# Computed single-residue edits to a minibinder against a DUF3168 domain-containing protein

The target was a DUF3168 domain-containing protein from Pseudomonadota, and the binder was a three-helix minibinder of 69 residues.

Target sequence: MTKVSVFPAIKNLLKENVTLYGFVPPDARPPYVVYEERGQTWGFPDVTRGTVSFGLKILSTYKGAQEINQMIALLKGKLEGCEVTLEPRLKGLFRFIHQDTEFKNDAITREAVLEFQLMVRK

Starting binder, the first template: DDDDDDEDDDVRFYAWVLLHTILDYRRRGDPELLRRAYREVRRFRNRHSRRAYRRLLRRFRRLLRRYVN

The two are predicted to dock like this:
Amino acid sequence: MTKVSVFPAIKNLLKENVTLYGFVPPDARPPYVVYEERGQTWGFPDVTRGTVSFGLKILSTYKGAQEINQMIALLKGKLEGCEVTLEPRLKGLFRFIHQDTEFKNDAITREAVLEFQLMVRK
Amino acid sequence: DDDDDDEDDDVRFYAWVLLHTILDYRRRGDPELLRRAYREVRRFRNRHSRRAYRRLLRRFRRLLRRYVN
Repeated sequence: MTKVSVFPAIKNLLKENVTLYGFVPPDARPPYVVYEERGQTWGFPDVTRGTVSFGLKILSTYKGAQEINQMIALLKGKLEGCEVTLEPRLKGLFRFIHQDTEFKNDAITREAVLEFQLMVRK
Repeated sequence: DDDDDDEDDDVRFYAWVLLHTILDYRRRGDPELLRRAYREVRRFRNRHSRRAYRRLLRRFRRLLRRYVN
């Protein structure tokens, strides 16, 4: 199975809530979310099944943790357990896996990475 | 396009999803992953026939034996 594109489905689910980038433009201003693909594994148990691992990285410069925490809750709420159709014969189930949060070197920027999987069937 | 064929694919798929949840639990030790497994099973039971539910559990046990022990 060739790799599938997950970004359009995520963009559609999030379009009214956050600014989502696949590639961050040089003039991007927080808050925003970046899609980061980790990889895709296919062929288990057969070629009709796959797993897409990806991250959603949140950047916030709001003074305090309220903005980034609200965005974390929003992304988890929108994606966890959500079933989508990627193409006419390709469906998936989003699953939240792991969260990590840290400050950037400038002590102003808060960053969180949410790790997800999309479990895909044909 | 028989309803039984579609339900069979659901059984295979969600048994596979459950396997991944348990493998993740073993790797990370996070008790929330066991709670997720319970929710996944309950969601399936509520949306499918009793026959499909029994098939899900049987297939899931087989997957556990093959890939977990």

All structures and outcomes below came from a structure prediction model; no binding was measured in an assay.

## R43K

Arg43, in helix 2 of the binder, made only marginal contact with the target's Gly81, at the start of a strand. The edit exchanged one positively charged side chain for another.

The R43K mutant was predicted to be neither a tighter nor a looser binder than the template, which stayed unchanged. In the model, Lys43 formed a hydrogen bond to the backbone of Gly81. Both residues carry a positive charge and can hydrogen-bond, which probably explains why the exchange was tolerated.

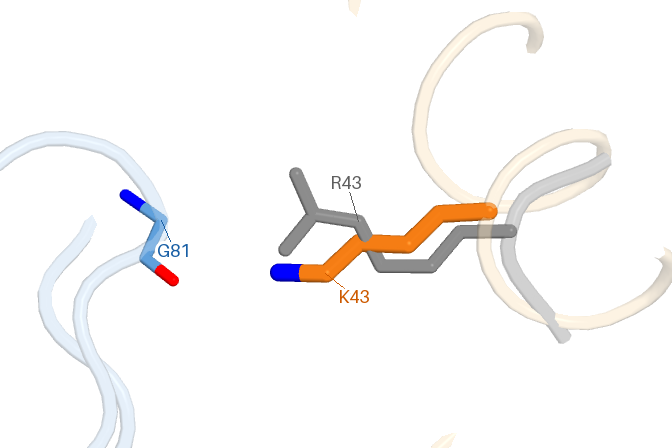
Close-up of R43K, with the old side chain in gray, the new one in orange and the target's Gly81 in blue. Dashes in these pictures mark polar contacts in a single prediction; the description keeps to bonds found in a majority of the models.

## F13I

Phe13, in helix 1 of the binder, packed against Arg49, Leu93, Met119 and Arg121, all on strands of the target. Isoleucine is also hydrophobic, but it is smaller and has no aromatic ring.

With F13I, the complex was predicted to form less readily than with the template, so Phe13 was kept. The model did not place the mutant's interface with confidence, so its contacts could not be read. The likely reason is the loss of the ring, whose broad face can cover both the hydrophobic residues and the arginine side chains.

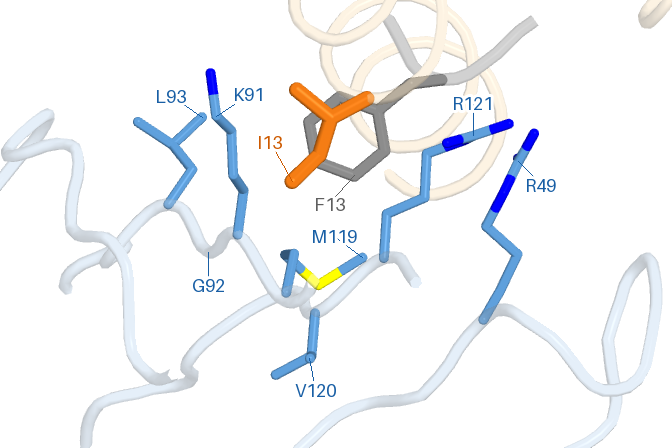
Close-up of F13I, with the target's Arg49, Lys91, Gly92, Leu93, Met119, Val120 and Arg121.

## H20N

His20, in helix 1 of the binder, packed on the target's Met119. Asparagine is smaller, polar and not aromatic.

The predicted effect of H20N on target engagement was comparable to that of the template, and the edit was not carried forward. Asn20 still packed on Met119. Elsewhere, the binder's Arg28 lost its packing on the target's Ile97 and its hydrogen bond to that residue's backbone. The retained contact with Met119 may explain the even result, and it suggests that this position does not depend on an aromatic ring.

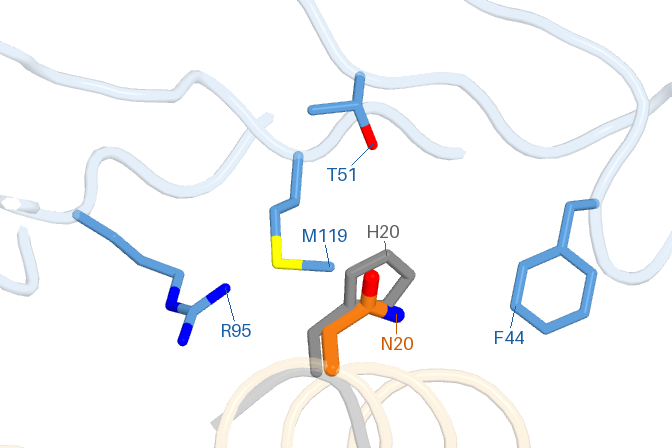
Close-up of H20N, with the target's Phe44, Thr51, Arg95 and Met119.

## T21Y

Thr21, in helix 1 of the binder, formed a hydrogen bond to Arg95, on a strand of the target. Tyrosine also has a hydroxyl group, but adds a large aromatic ring.

T21Y was predicted to yield a tighter binder of the target than the template, and it was carried forward. Tyr21 packed on Arg95 in place of the hydrogen bond. Around it, the binder's Tyr14 gained packing on Leu93, Arg39 a salt bridge with Glu80, and Arg43 packing on Gly81. Trp16 lost its packing on Phe44, Val17 its packing on Leu93, and Arg28 its hydrogen bond to the backbone of Ile97. A plausible reason for the gain is that an aromatic ring stacks well against an arginine side chain, offering more contact than threonine can.

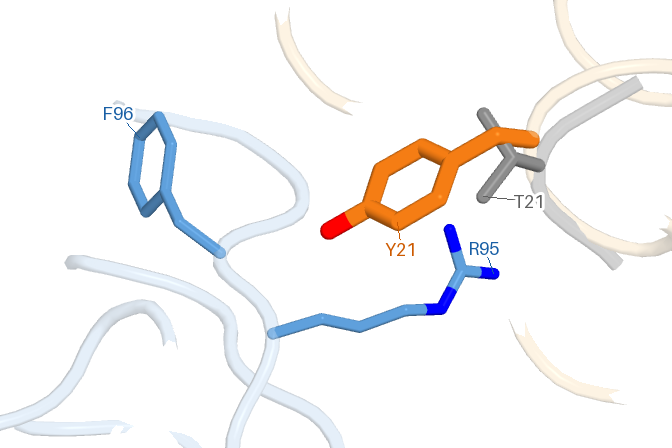
Close-up of T21Y, with the target's Arg95 and Phe96.

## F13M

The template now carried T21Y. Phe13 of the binder still packed on the target's Arg49, Leu93, Met119 and Arg121. Methionine is long, flexible and hydrophobic.

Compared with the template, F13M was predicted to reduce affinity for the target greatly, and Phe13 stayed. No interface was modelled with confidence, so no replacement contacts can be described. As with isoleucine, the missing aromatic ring is the likeliest cause; being hydrophobic was apparently not enough.

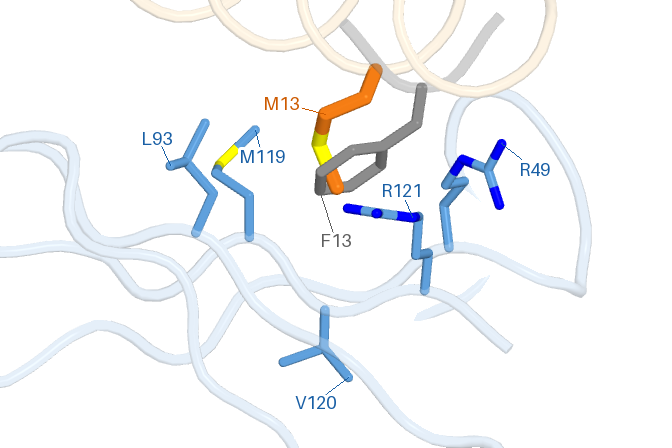
Close-up of F13M, with the target's Arg49, Leu93, Met119, Val120 and Arg121.

## R43M

In this template, Arg43 of the binder packed on the target's Gly81. Methionine has a fairly long side chain too, but no charge and no hydrogen-bonding group to match.

The interface of the R43M mutant was predicted to be far worse than that of the template, and the edit was dropped. The model gave no reliable placement for the mutant, so the contacts do not show what failed. Since lysine had been tolerated here, the loss of the positive charge is a reasonable suspect.

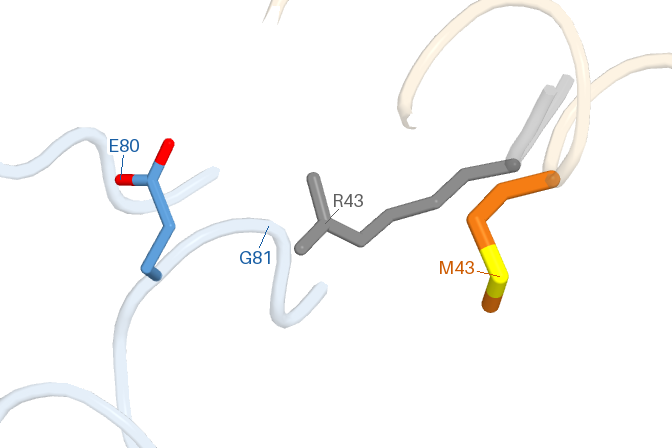
Close-up of R43M, with the target's Glu80 and Gly81.

## D24E

Asp24, in helix 1 of the binder, formed a salt bridge with the target's Arg95. Glutamate keeps the negative charge on a side chain one carbon longer.

The D24E mutant was predicted to be a much looser binder than the template, which kept Asp24. The interface was not confidently modelled, so the fate of the salt bridge is unknown. Because the charge was unchanged, the extra length is the probable difficulty: the space near Arg95 may suit only the shorter acid.

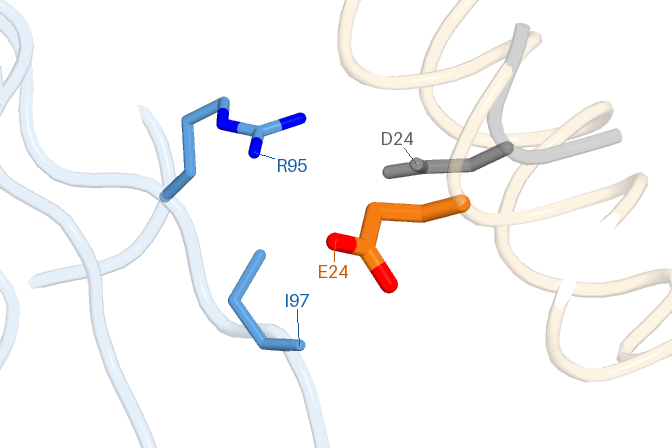
Close-up of D24E, with the target's Arg95 and Ile97.

## F13L

Phe13 of the binder packed on the target's Arg49, Leu93, Met119 and Arg121. Leucine is a smaller, branched hydrophobic residue.

With F13L, the complex was predicted to form less readily than with the template, and the edit was not kept. Leu13 packed on Gly92, Leu93, Met119 and Arg121, but no longer on Arg49. The binder's Asp9 lost its salt bridge with Arg49, and Asp10 exchanged its salt bridge with Arg121 for one with Lys91, while coming close to the like-charged Glu83. Tyr14 gained packing on Glu83. The smaller side chain, lacking a ring, probably held this region less well.

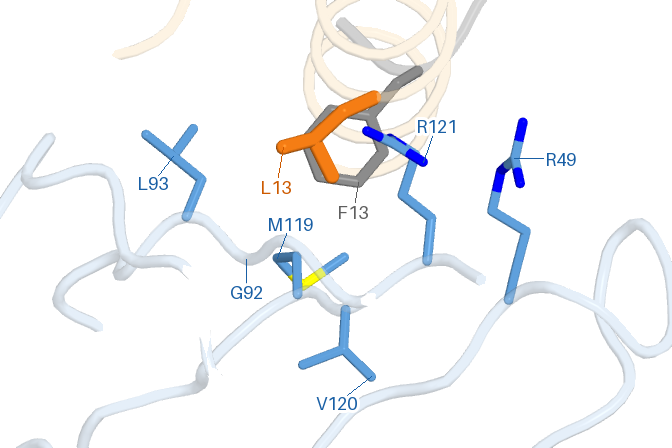
Close-up of F13L, with the target's Arg49, Gly92, Leu93, Met119, Val120 and Arg121.

## E40L

Glu40, in helix 2 of the binder, had only slight contact with the target's Gly81 and Leu93 in this template. Leucine replaces its charge with a hydrophobic side chain.

The predicted effect of E40L on target engagement was an improvement over the template, and the edit was carried forward alongside T21Y. Leu40 packed on Leu93. The binder's Tyr14 gained packing on Glu83, Tyr21 a hydrogen bond to Glu80, and Arg36 packing on Glu80. In exchange, Trp16 lost its packing on Gly50, Arg39 its salt bridge with Glu80, and Arg47 its hydrogen bond to the backbone of Gly81. The gain probably reflects a hydrophobic side chain meeting a hydrophobic target residue.

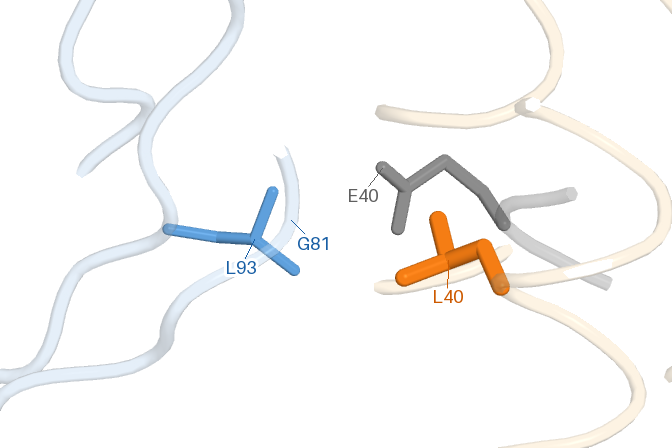
Close-up of E40L, with the target's Gly81 and Leu93.

## F13Q

The template now carried T21Y/E40L, and Phe13 of the binder had the same four target partners: Arg49, Leu93, Met119 and Arg121. Glutamine is polar and uncharged.

F13Q was predicted to yield a much looser binder of the target than the template, and it was rejected. Gln13 formed a hydrogen bond to the backbone of Met119 and packed on Arg121, but its packing on Arg49, Leu93 and Met119 was gone. The binder's Asp9 lost its salt bridge with Arg49 and Leu40 its packing on Leu93, while Tyr67 gained packing on Phe44. One new hydrogen bond probably could not repay the lost hydrophobic and aromatic packing.

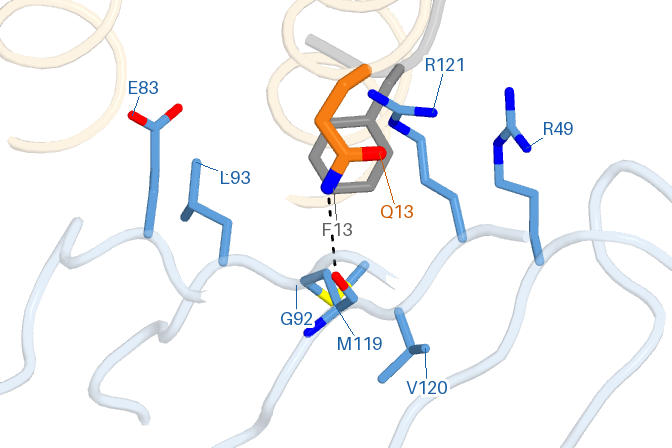
Close-up of F13Q, with the target's Arg49, Glu83, Gly92, Leu93, Met119, Val120 and Arg121.

## R12L

Arg12, in helix 1 of the binder, lay close to the target's Arg49, a pairing of like charges. Leucine removes the binder's charge from that pair.

Compared with the template, R12L was predicted to preserve affinity for the target, with no clear change either way, and Arg12 was retained. Leu12 had only slight contact with Arg49. Nearby, Phe13 packed on Gly92 but no longer on Arg49, and Asp9 lost its salt bridge with Arg49. His20 gained packing on Phe44, and Arg43 a salt bridge with Glu83. Relief of the charge repulsion may have been offset by the contacts lost at Arg49.

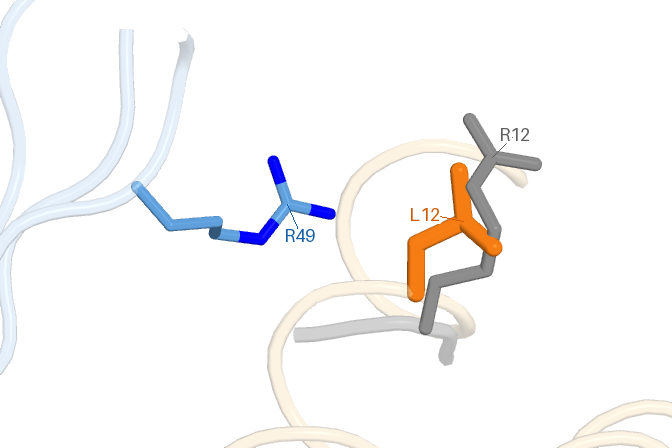
Close-up of R12L, with the target's Arg49.

## R43M on the T21Y/E40L template

Arg43 of the binder now both packed on the target's Gly81 and formed a hydrogen bond to its backbone. The edit was the same as before, on a different template.

The interface of this mutant was predicted to be worse than that of the template, and Arg43 stayed. Met43 had only slight contact with Gly81, and the hydrogen bond was gone. Methionine cannot supply the charged, hydrogen-bonding group that arginine and lysine share, which fits the results of all the edits at this position.

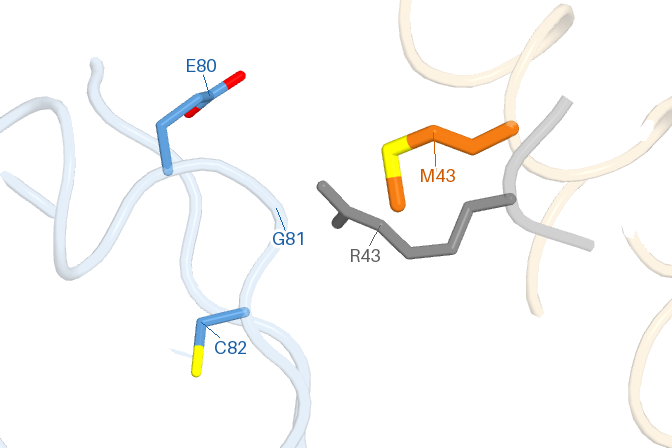
Close-up of R43M on the T21Y/E40L template, with the target's Glu80, Gly81 and Cys82.

## F13D

Phe13 of the binder packed on Arg49, Leu93, Met119 and Arg121 of the target. Aspartate is small and negatively charged, opposite in charge to the two arginines.

The F13D mutant was predicted to be a far looser binder than the template, so the edit was discarded. No confident interface was modelled. Attraction to the arginines evidently did not rescue the prediction, probably because a small, charged side chain cannot replace the ring's packing on Leu93 and Met119.

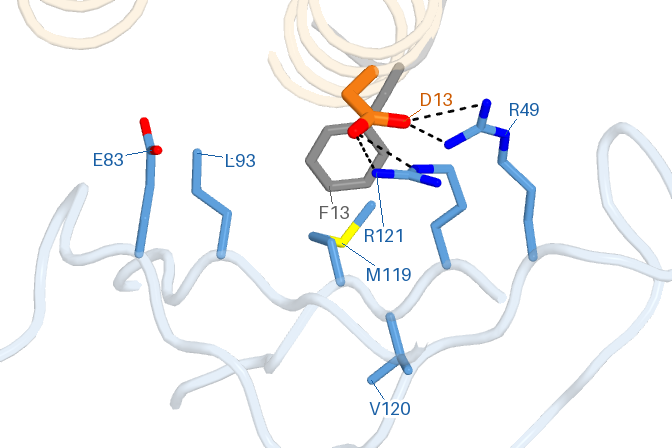
Close-up of F13D, with the target's Arg49, Glu83, Leu93, Met119, Val120 and Arg121.

## R36A

Arg36, in helix 2 of the binder, packed on the target's Glu80, formed a salt bridge with it, and made a hydrogen bond to the backbone of Phe96. Alanine removes nearly all of that side chain.

With R36A, the complex was predicted to form more readily than with the template, and the edit was carried forward. Ala36 had only slight contact with Glu80. The binder's Tyr14 lost its packing on Glu83 and Leu40 its packing on Leu93, whereas Trp16 gained packing on Phe44 and Gly50 and a hydrogen bond to the backbone of Phe44. The contacts at position 36 do not explain the gain; the fuller engagement of Trp16 may have contributed.

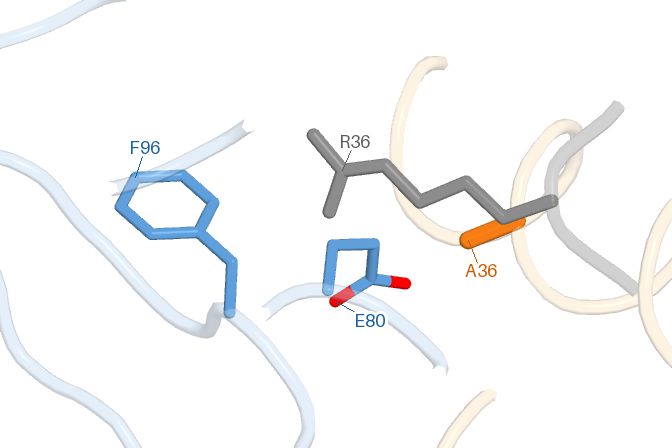
Close-up of R36A, with the target's Glu80 and Phe96.

## R47Y

The template now carried T21Y/E40L/R36A. Arg47, in helix 2 of the binder, formed a salt bridge with the target's Glu83. Tyrosine is aromatic and normally uncharged.

The predicted effect of R47Y on target engagement was comparable to that of the template, which was left as it was. Tyr47 made no lasting contact with the target. The salt bridge therefore seems to have contributed little, perhaps because it was exposed to water.

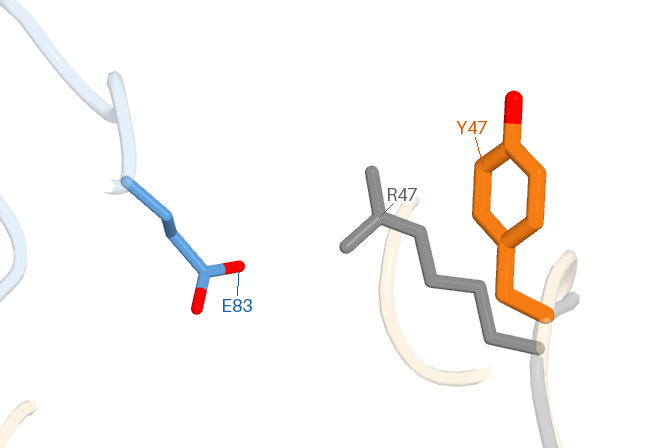
Close-up of R47Y, with the target's Glu83.

## D6E

Asp6, near the start of helix 1 of the binder, had no consistent contact with the target. Glutamate keeps its negative charge and adds length.

D6E was predicted to yield a binder equivalent to the template, and it was not adopted. Glu6 had no consistent contact either, so a neutral result is unsurprising.

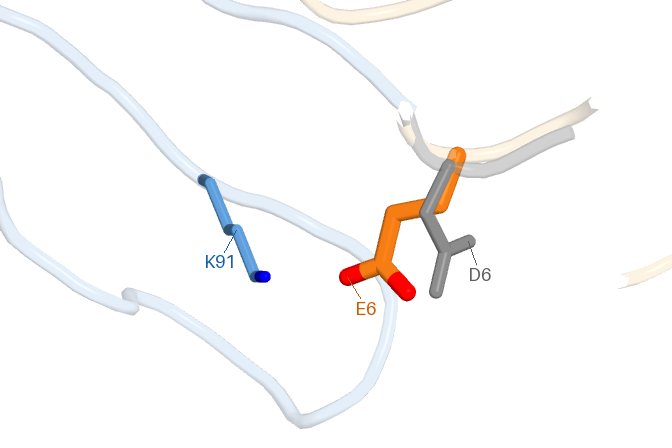
Close-up of D6E, with the target's Lys91.

## R28M

Arg28, in helix 1 of the binder, packed on the target's Ile97 and His98 and formed a hydrogen bond to His98. Methionine can still pack but carries no charge.

Compared with the template, R28M was predicted to preserve affinity for the target, and Arg28 was kept. Met28 still packed on Ile97 and His98 without the hydrogen bond, which suggests that packing matters more here than charge.

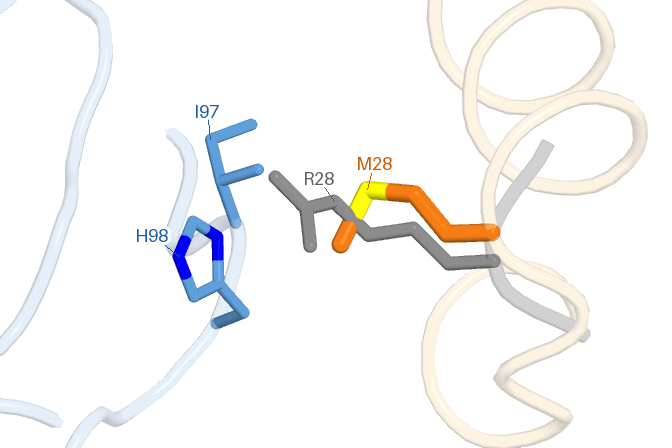
Close-up of R28M, with the target's Ile97 and His98.

## Final design

The best design was the T21Y/E40L/R36A mutant, predicted to be a far better binder than the starting sequence, with a confidently modelled interface.

Final binder: DDDDDDEDDDVRFYAWVLLHYILDYRRRGDPELLRAAYRLVRRFRNRHSRRAYRRLLRRFRRLLRRYVN

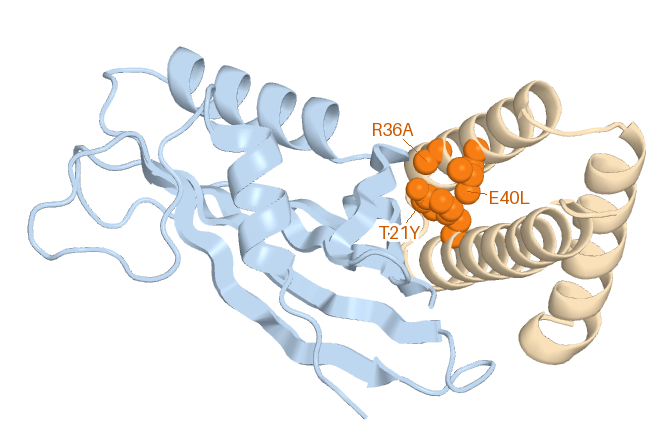
The whole final complex, with the target in pale blue, the binder in pale orange and the side chains that differ from the start as orange spheres.

## What this target wants from a binder

The predictions favor a large aromatic residue at binder position 13, facing the target's Arg49, Leu93, Met119 and Arg121. Isoleucine, leucine, methionine, glutamine and aspartate all fared worse than phenylalanine; other aromatic residues were not tried.

Around Arg95, they favor tyrosine over threonine at position 21 and aspartate over the longer glutamate at position 24. Position 43, beside Gly81, wants a positively charged side chain that can hydrogen-bond: lysine matched arginine, while methionine lost ground on both templates tried.

In helix 2, leucine was preferred to glutamate at position 40, although its packing on Leu93 was absent from the final model. Alanine was preferred to arginine at position 36, for reasons the contacts leave open. Trp16, Asp9 and Asp10 also made prominent contacts in the final model, with Phe44, Arg49 and Arg121 among their partners, but they were never varied, so their importance is inferred.

Positions 6, 12, 20, 28 and 47 tolerated the single change tried at each. The advice is to avoid trimming the ring at 13, lengthening the acid at 24 or removing the charge at 43, and not to assume that every salt bridge pays: those made by Arg36 and Arg47 were lost without a predicted penalty.